Reshaping a minibinder against a bacterial nucleotidyltransferase domain

The target is a polymerase beta nucleotidyltransferase domain-containing protein from the Bacteroidota/Chlorobiota group, possibly a single domain of it: MDAILKNKIRGFFKDKPVLKAYLFGSHANGTSAQNSDIDILVELDHSQPIGLKFVRMQLELEELLNSKVDLVTARSLSKYILPEVERKKELIYER

The starting binder is an 88-residue minibinder: MELEELFDKVKERFERLIIRYAKELKKEGLKNKEEFIEDTHNAFSNFIKEVLEDADEEDLEYLEEVLFEAKNDAIDEAVDIYEEYVEN

Modelled complex:
């Protein structure tokens, strides 16, 4: 994933209830095909209201990045997938 | 956000994730259809709980109904997705 795209993601999360954001999947592994989905794992700031903001963040990211975005938390991932994601994820944003 | 748009977007999210999970499961060599369906159901239920945590009380019943309906619709496809991506 190029530096311009990563900087857009960093700027996006600055005013969101997110403590950390990570890339995973094909974009983190450097194996992405053109028009691949963007996979982002987030650690939420639960001291703030979340609710529908989570869904809105996903939709806004898709518009910002002109791509489909899978925005997930560890809690909402498959238990069979989570260990691989945790091992291979790349930190791109930290508050 | 309009509730109709919410249903469509959440259902689409779940469908993409089912395909993603099936592809990863095949890559790891794990084959158990019943565990795949149960795990997917639990993961999506946890997503719904995260969305509802701070929802306005007056909207809670409608949001819960819409989100679980979107999950159930997406999971109806999960058996076919598992067979397409894991067994084939």

The site includes a target helix carrying Phe54, Val55, Gln58, Leu59 and Glu62, a strand around Asp70, and a loop from Thr73 to Tyr80 that leads into Ile81 and Glu84. The binder meets it mainly with its first two helices. Every structure and binding outcome here comes from computation, with no experiment behind it. Each mutant is compared with the parent sequence, meaning the best design up to that point.

What does E53N do? Binder Glu53, on the second helix, forms a salt bridge with the target's Arg75. Predicted affinity stays about level, and the parent sequence is kept. Asn53 finds no lasting partner, which suggests this ion pair contributes little.

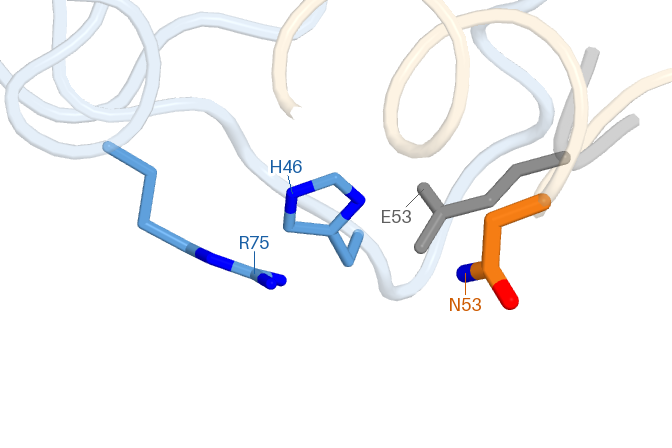
E53N near the target's His46 and Arg75, with the old side chain in gray, the new one in orange and target residues in blue. Dashes in these pictures mark polar contacts in a single prediction; only those that persist from model to model count as bonds in the text.

How does K9L+R16L fare? On the binder's first helix, Lys9 rests against target Leu59, while Arg16 pairs with target Glu62 and Asp70, leans on Lys68 and hydrogen bonds to the Val69 backbone. The pair is expected to hurt. Leu9 reaches the target's Val55 as well as Leu59, but Leu16 only grazes Lys68. Lost charge pairing is a plausible cause, though the two replacements are not separated.

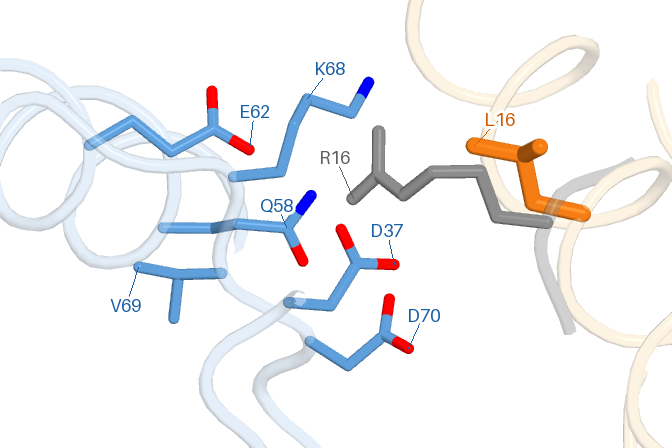
R16L among target residues including Glu62, Lys68, Val69 and Asp70.

What about M1E? The binder's first residue, Met1, lies against the target's Val55. Predicted affinity falls. Glu1 holds no steady contact, probably because a carboxylate is a poor partner for a hydrophobic surface.

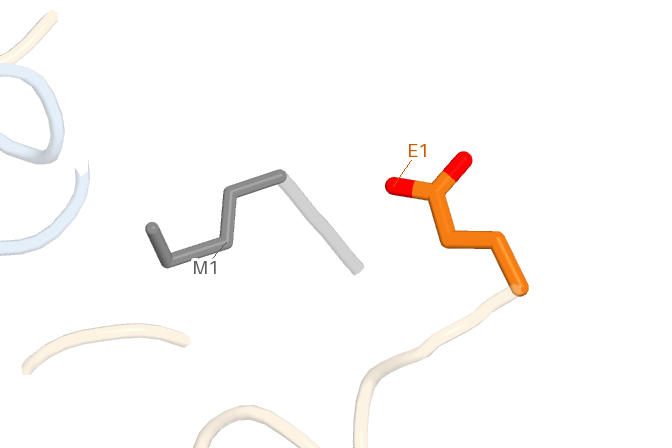
M1E, with the old binder laid onto the new pose and no target residue close enough to draw.

Does L25F change anything? Binder Leu25, on the first helix, just brushes the target's Tyr80. This mutant is expected to be a stronger binder and becomes the parent sequence. Phe25 settles against Tyr80, and the larger ring likely fills space that leucine leaves open. Elsewhere, binder Glu35 gains a salt bridge to target Lys79, and binder Glu50 picks up target Leu44 and His46.

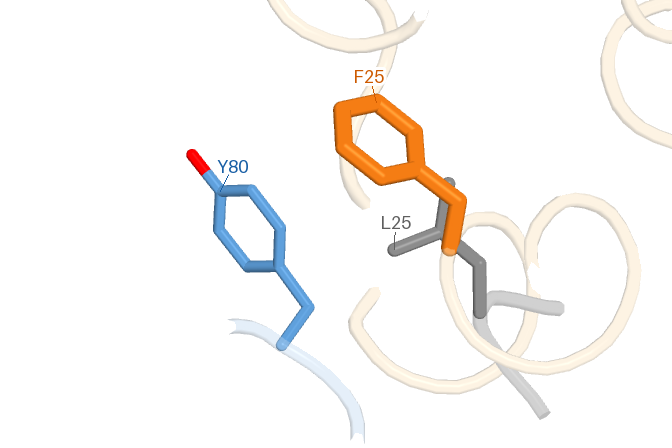
L25F beside the target's Tyr80.

What happens with R13L? Binder Arg13 hydrogen bonds to the target's Gln58 and the backbone of its Leu71. The mutant ranks worse. Leu13 lies against target Gln58 and Asp70 but cannot hydrogen bond through its side chain, and binder Glu50 loses its contacts with target Leu44 and His46. Either loss may matter in this particular background.

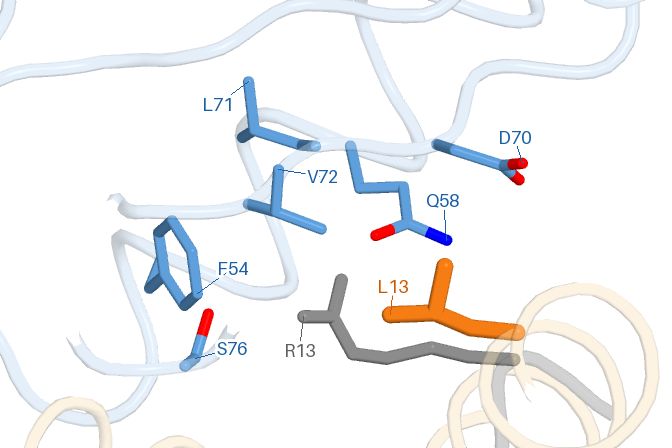
R13L with target residues including Gln58, Asp70, Leu71 and Val72.

How does R16N compare? Binder Arg16 bridges to target Glu62 and Asp70 and bonds to the Val69 backbone, though it also sits near the like-charged Lys68. Predicted affinity decreases. Asn16 has no stable contact, and a new salt bridge from binder Arg20 to target Asp37 does not compensate. Polarity alone seems insufficient here without arginine's reach and charge.

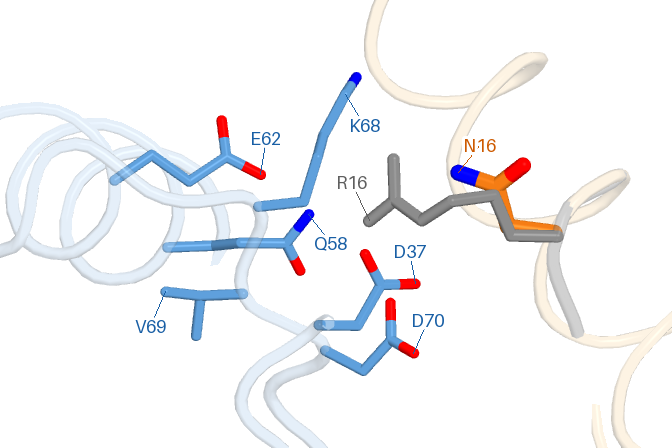
R16N facing the target's Glu62, Lys68, Val69 and Asp70.

And R16T+R20F? Along with binder Arg16 and its salt bridges, this replaces Arg20, which pairs with the target's Asp39 one helical turn away. The result is expected to be a weaker binder. Thr16 hardly reaches the target, while Phe20 lies against target Phe24 and Ile81. That new packing apparently cannot offset taking two positive charges away from an acidic patch.

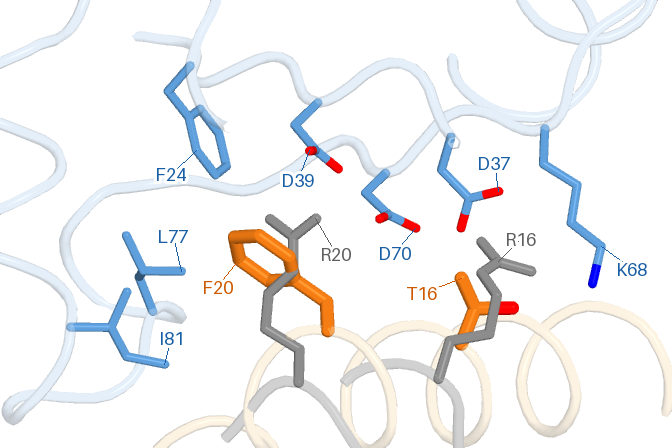
R16T+R20F with target residues including Phe24, Asp37, Asp39, Asp70 and Ile81.

What comes of E24F+F47Y? Binder Glu24 touches target Ile81 while sitting close to the like-charged Glu84, and binder Phe47 rests on target Phe54. Predicted affinity rises, and both replacements enter the parent sequence. Phe24 spreads across the target's Tyr80, Ile81 and Glu84, and Tyr47 keeps the Phe54 contact. Trading charge repulsion for aromatic packing is an appealing explanation, but neither replacement is tested alone.

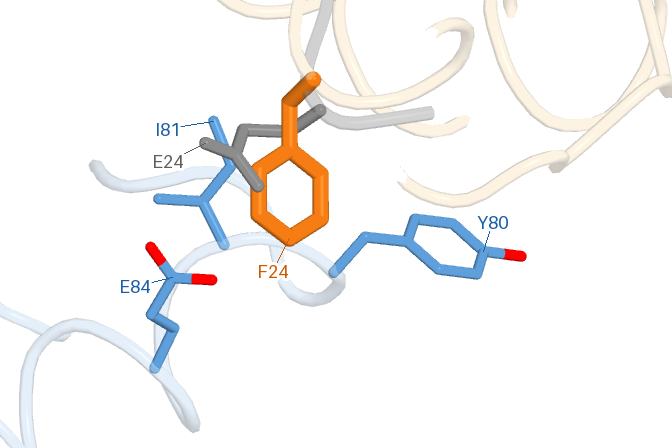
E24F against the target's Tyr80, Ile81 and Glu84.

Does E50N make a difference? Binder Glu50, on the second helix, contacts target Phe54 and Thr73 and forms a salt bridge with Arg75. The mutant ranks about the same and is not adopted. Asn50 hydrogen bonds to target Thr73 and Arg75 and touches Leu44 and Phe54, so neutral contacts seem able to stand in for the ion pair.

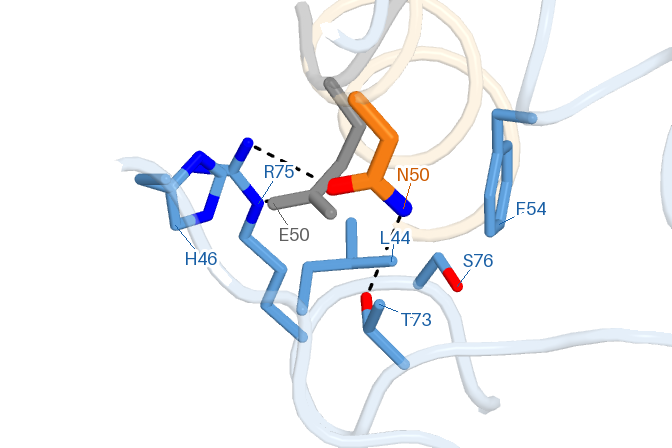
E50N among target residues including Leu44, Phe54, Thr73 and Arg75.

Where does Y21G+F25L land? Binder Tyr21 lies on target Ser78 and Ile81 and bonds to the Ser78 backbone, while binder Phe25 meets Tyr80. The combination is expected to hurt. Gly21 scarcely touches Ile81, and although Leu25 still contacts Tyr80, binder Leu30 no longer does. Both replacements remove bulk from the same patch, and glycine may also loosen the helix.

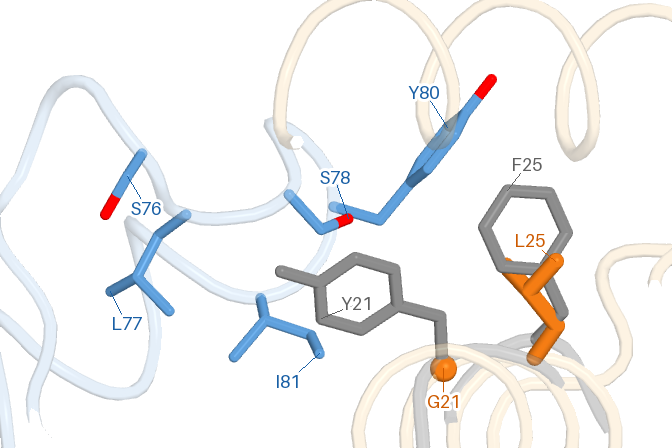
Y21G+F25L along the target's Ser76, Leu77, Ser78, Tyr80 and Ile81.

What is the effect of E35I+A43K+Y47S? On the binder's second helix, Glu35 pairs with target Lys79 and hydrogen bonds to Tyr80, Ala43 skims target residues 76 to 78, and Tyr47 rests on Phe54. Predicted affinity falls sharply. Ile35 keeps only its packing on Tyr80, Lys43 presses on Ser76 and Ser78, and Ser47 leaves Phe54. Binder Tyr21 also loses target Ser78. Crowding of the target loop and the missing ring are both plausible causes.

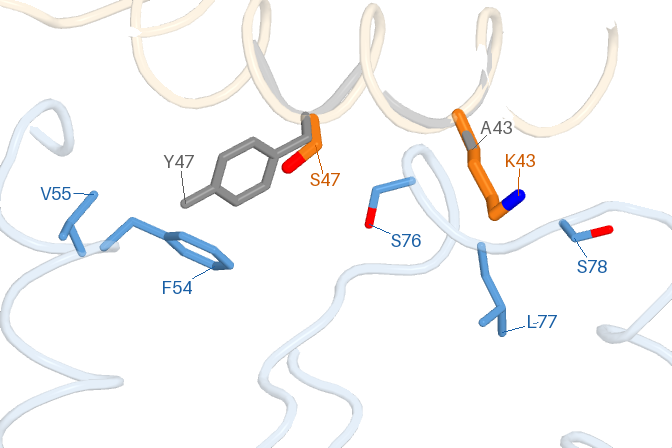
A43K+Y47S near target residues including Phe54, Ser76, Leu77 and Ser78.

How about L6V+K27A+E35S? Binder Leu6 sits on target Leu52 and Val55, Lys27 pairs with target Glu84, and Glu35 engages target Lys79 and Tyr80. Predicted affinity is essentially unchanged, so the parent sequence stands. Val6 retains Leu52, Ala27 makes no steady contact, and Ser35 still hydrogen bonds to Tyr80. Both salt bridges disappear, suggesting that neither is essential.

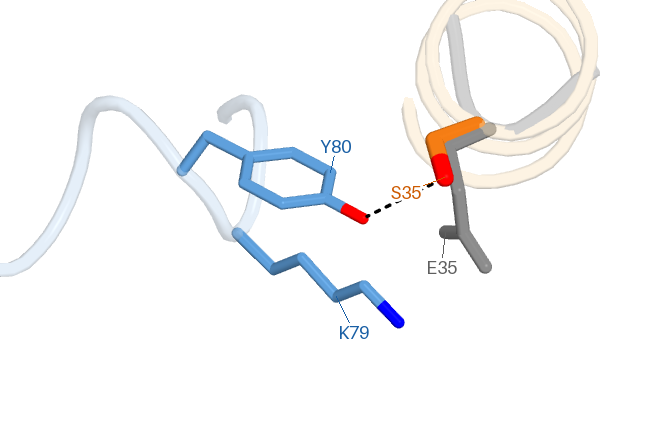
E35S beside the target's Lys79 and Tyr80.

What does K9E+K27P+K49R bring? Binder Lys9 touches target Leu59, Lys27 bridges to target Glu84, and Lys49 makes only glancing contact with target Arg75. This mutant ranks far worse. Glu9 still meets Leu59 but sits near the target's acidic Glu62, Arg49 approaches the positive Arg75, and Pro27 has no stable partner. Like-charge repulsion and a proline within a helix could each contribute.

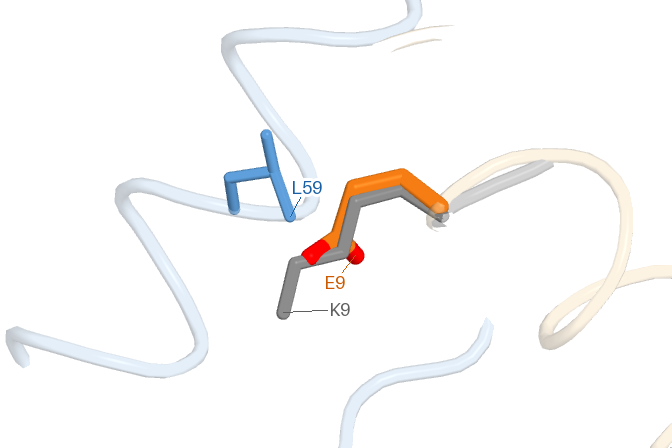
K9E next to the target's Leu59.

Does L17Y+Y21F shift the balance? Binder Leu17 is at the edge of contact with target Asp70, and Tyr21 bonds to the target's Ser78 backbone while lying on Ser78 and Ile81. The pair is expected neither to help nor to hurt, and is set aside. Phe21 contacts target Ser78, Tyr80 and Ile81, while Tyr17 takes over the backbone hydrogen bond. The ring and the hydroxyl can apparently come from different positions.

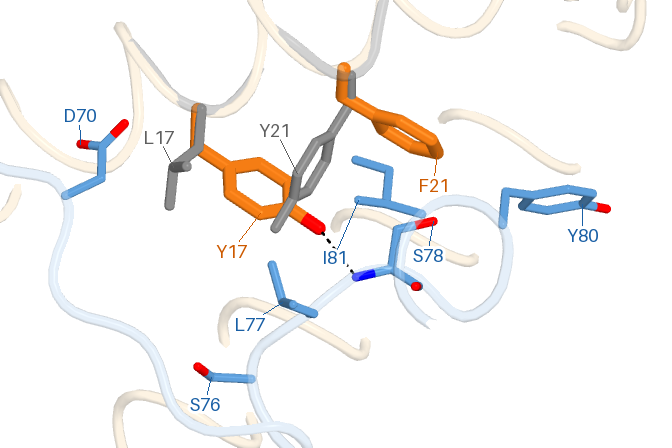
L17Y+Y21F with target residues including Asp70, Ser78, Tyr80 and Ile81.

What about E50T? Binder Glu50 again starts out against target Phe54 and Thr73, with its salt bridge to Arg75. Predicted affinity holds steady, and the parent sequence remains. Thr50 touches Phe54 and hydrogen bonds to Arg75. As with asparagine, a smaller neutral side chain seems to serve about as well as glutamate.

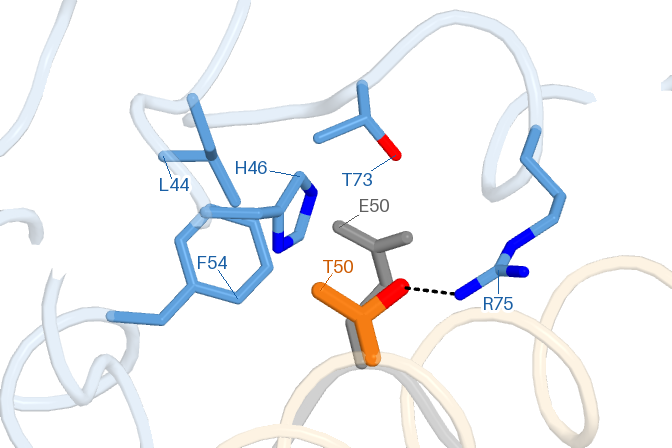
E50T with target residues including Phe54, Thr73 and Arg75.

How does E12F+R16K+N46T do? Binder Glu12 pairs with target Lys68, Arg16 engages target Glu62, Asp70 and the Val69 backbone, and Asn46 bonds to the target's Arg75 backbone. The mutant is expected to be a much weaker binder. Phe12 lies on target Asp37 and Lys68, Lys16 switches its salt bridges to Asp37 and Asp39, and Thr46 touches Arg75 and Ser76 without the hydrogen bond. Binder Arg13 loses its hydrogen bonds too. Positive charge alone may not reproduce arginine's network, though the loss cannot be assigned to one replacement.

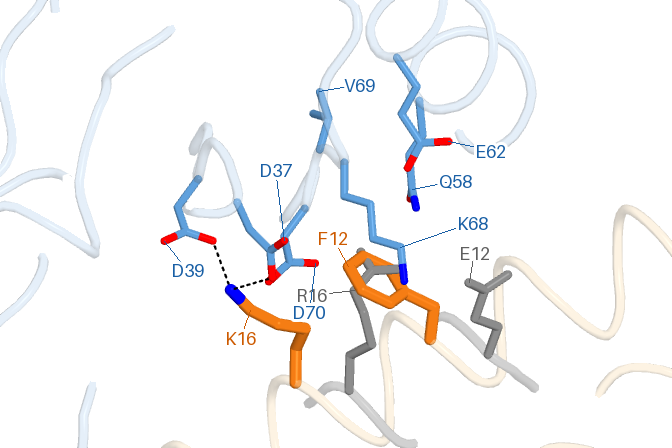
E12F+R16K among target residues including Asp37, Asp39, Glu62, Lys68 and Asp70.

What follows from D54T? Binder Asp54, in the loop after the second helix, hydrogen bonds to target His46 and touches Pro49 and Ile50. The mutant ranks level with the parent sequence, which is retained. Thr54 keeps Ile50 and bonds to the target's Gly51 backbone, probably an even exchange of polar contacts.

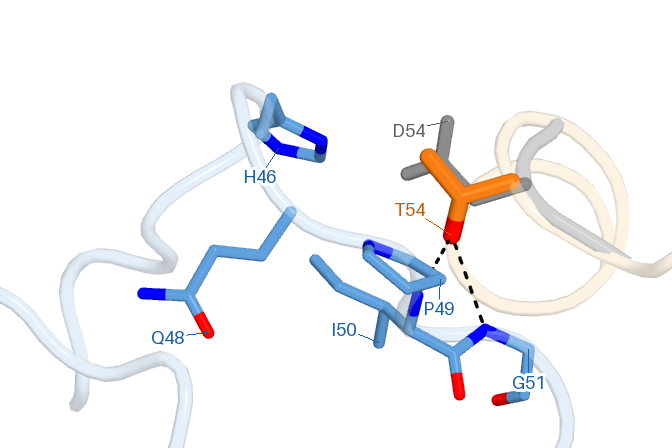
D54T near the target's His46, Pro49, Ile50 and Gly51.

And R13H+F24K+D39W? Binder Arg13 bonds to target Gln58 and Leu71, and Phe24 covers target Tyr80, Ile81 and Glu84. Binder Asp39 hydrogen bonds to target Ser78 and the Lys79 backbone and touches Tyr80. Predicted affinity decreases steeply. His13 only skims the surface, Lys24 trades packing for a salt bridge to Glu84, and Trp39 keeps just Tyr80, which binder Phe25 no longer contacts. Disruption around Tyr80 is a likely contributor, with each replacement's share unknown.

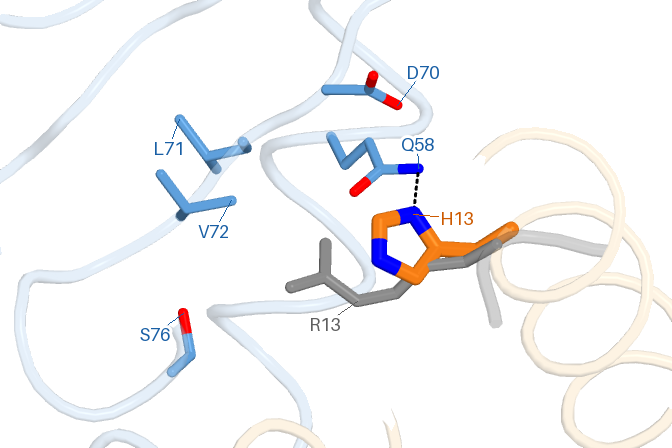
R13H with target residues including Gln58, Asp70 and Leu71.

What does R13L+E50T+E53S do? Binder Arg13 hydrogen bonds to target Gln58 and the Leu71 backbone. Glu50 and Glu53 both pair with target Arg75, and Glu50 also touches Phe54 and Thr73. Predicted affinity increases, and this becomes the parent sequence. Leu13 rests on target Asp70, Thr50 on Phe54, and Ser53 has no steady contact. Binder Leu17 now meets target Val72, Arg20 reaches Ile81, and Tyr21 regains a bond to the Ser76 backbone.

The binder may be seating itself a little differently, but the contacts do not settle the cause. R13L alone ranks worse on an earlier parent sequence, E50T alone is neutral, and E53S is never isolated, so the credit belongs to the combination in this background.

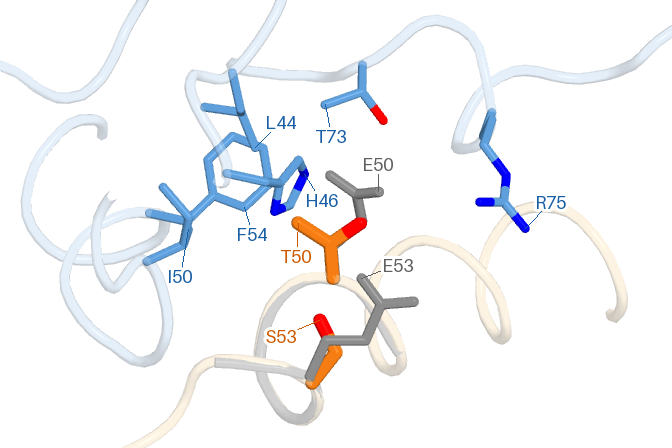
E50T+E53S with target residues including Phe54, Thr73 and Arg75.

That last mutant is the best design overall. It carries R13L+E24F+L25F+F47Y+E50T+E53S, ranks far better than the start, and has a confidently predicted interface: MELEELFDKVKELFERLIIRYAKFFKKEGLKNKEEFIEDTHNAFSNYIKTVLSDADEEDLEYLEEVLFEAKNDAIDEAVDIYEEYVEN

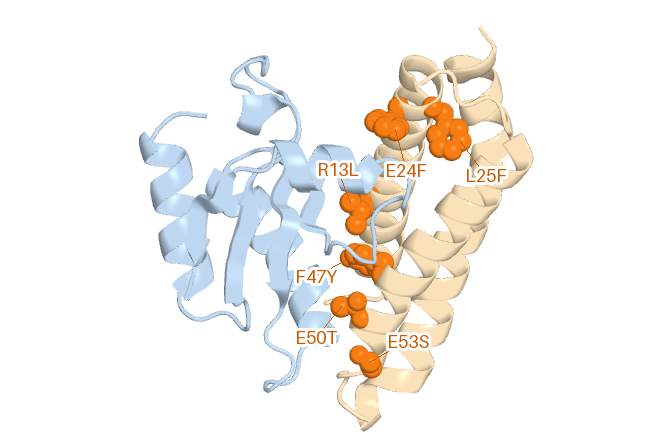
The final complex, with the target in pale blue, the binder in pale orange and side chains that differ from the start as orange spheres.

The predictions favor aromatic packing around the target's Tyr80 and Ile81, supplied by binder positions 21, 24 and 25, with Phe25 the one gain isolated on its own. They also favor arginine at binder position 16, facing target Glu62 and Asp70, since every mutant that replaces it ranks worse. Binder Arg20 serves the same acidic patch. Hydrophobic side chains at positions 1 and 6 suit the target's Leu52 and Val55, and an aromatic ring at 47 suits its Phe54. The best design also keeps hydrogen bonds from binder Tyr21, Asp39 and Asn46 to the target loop between Arg75 and Lys79.

There is more freedom at binder positions 50, 53 and 54, where small neutral polar residues are tolerated, and the salt bridges to target Arg75, Lys79 and Glu84 appear dispensable. The preference at position 13 seems to depend on the rest of the sequence. The predictions argue against an acid at binder position 1 and, on the less direct evidence of combined replacements, against stripping the aromatic rings, adding bulk at 39 or 43, placing like charges near target Glu62 or Arg75, and putting glycine or proline in the first helix.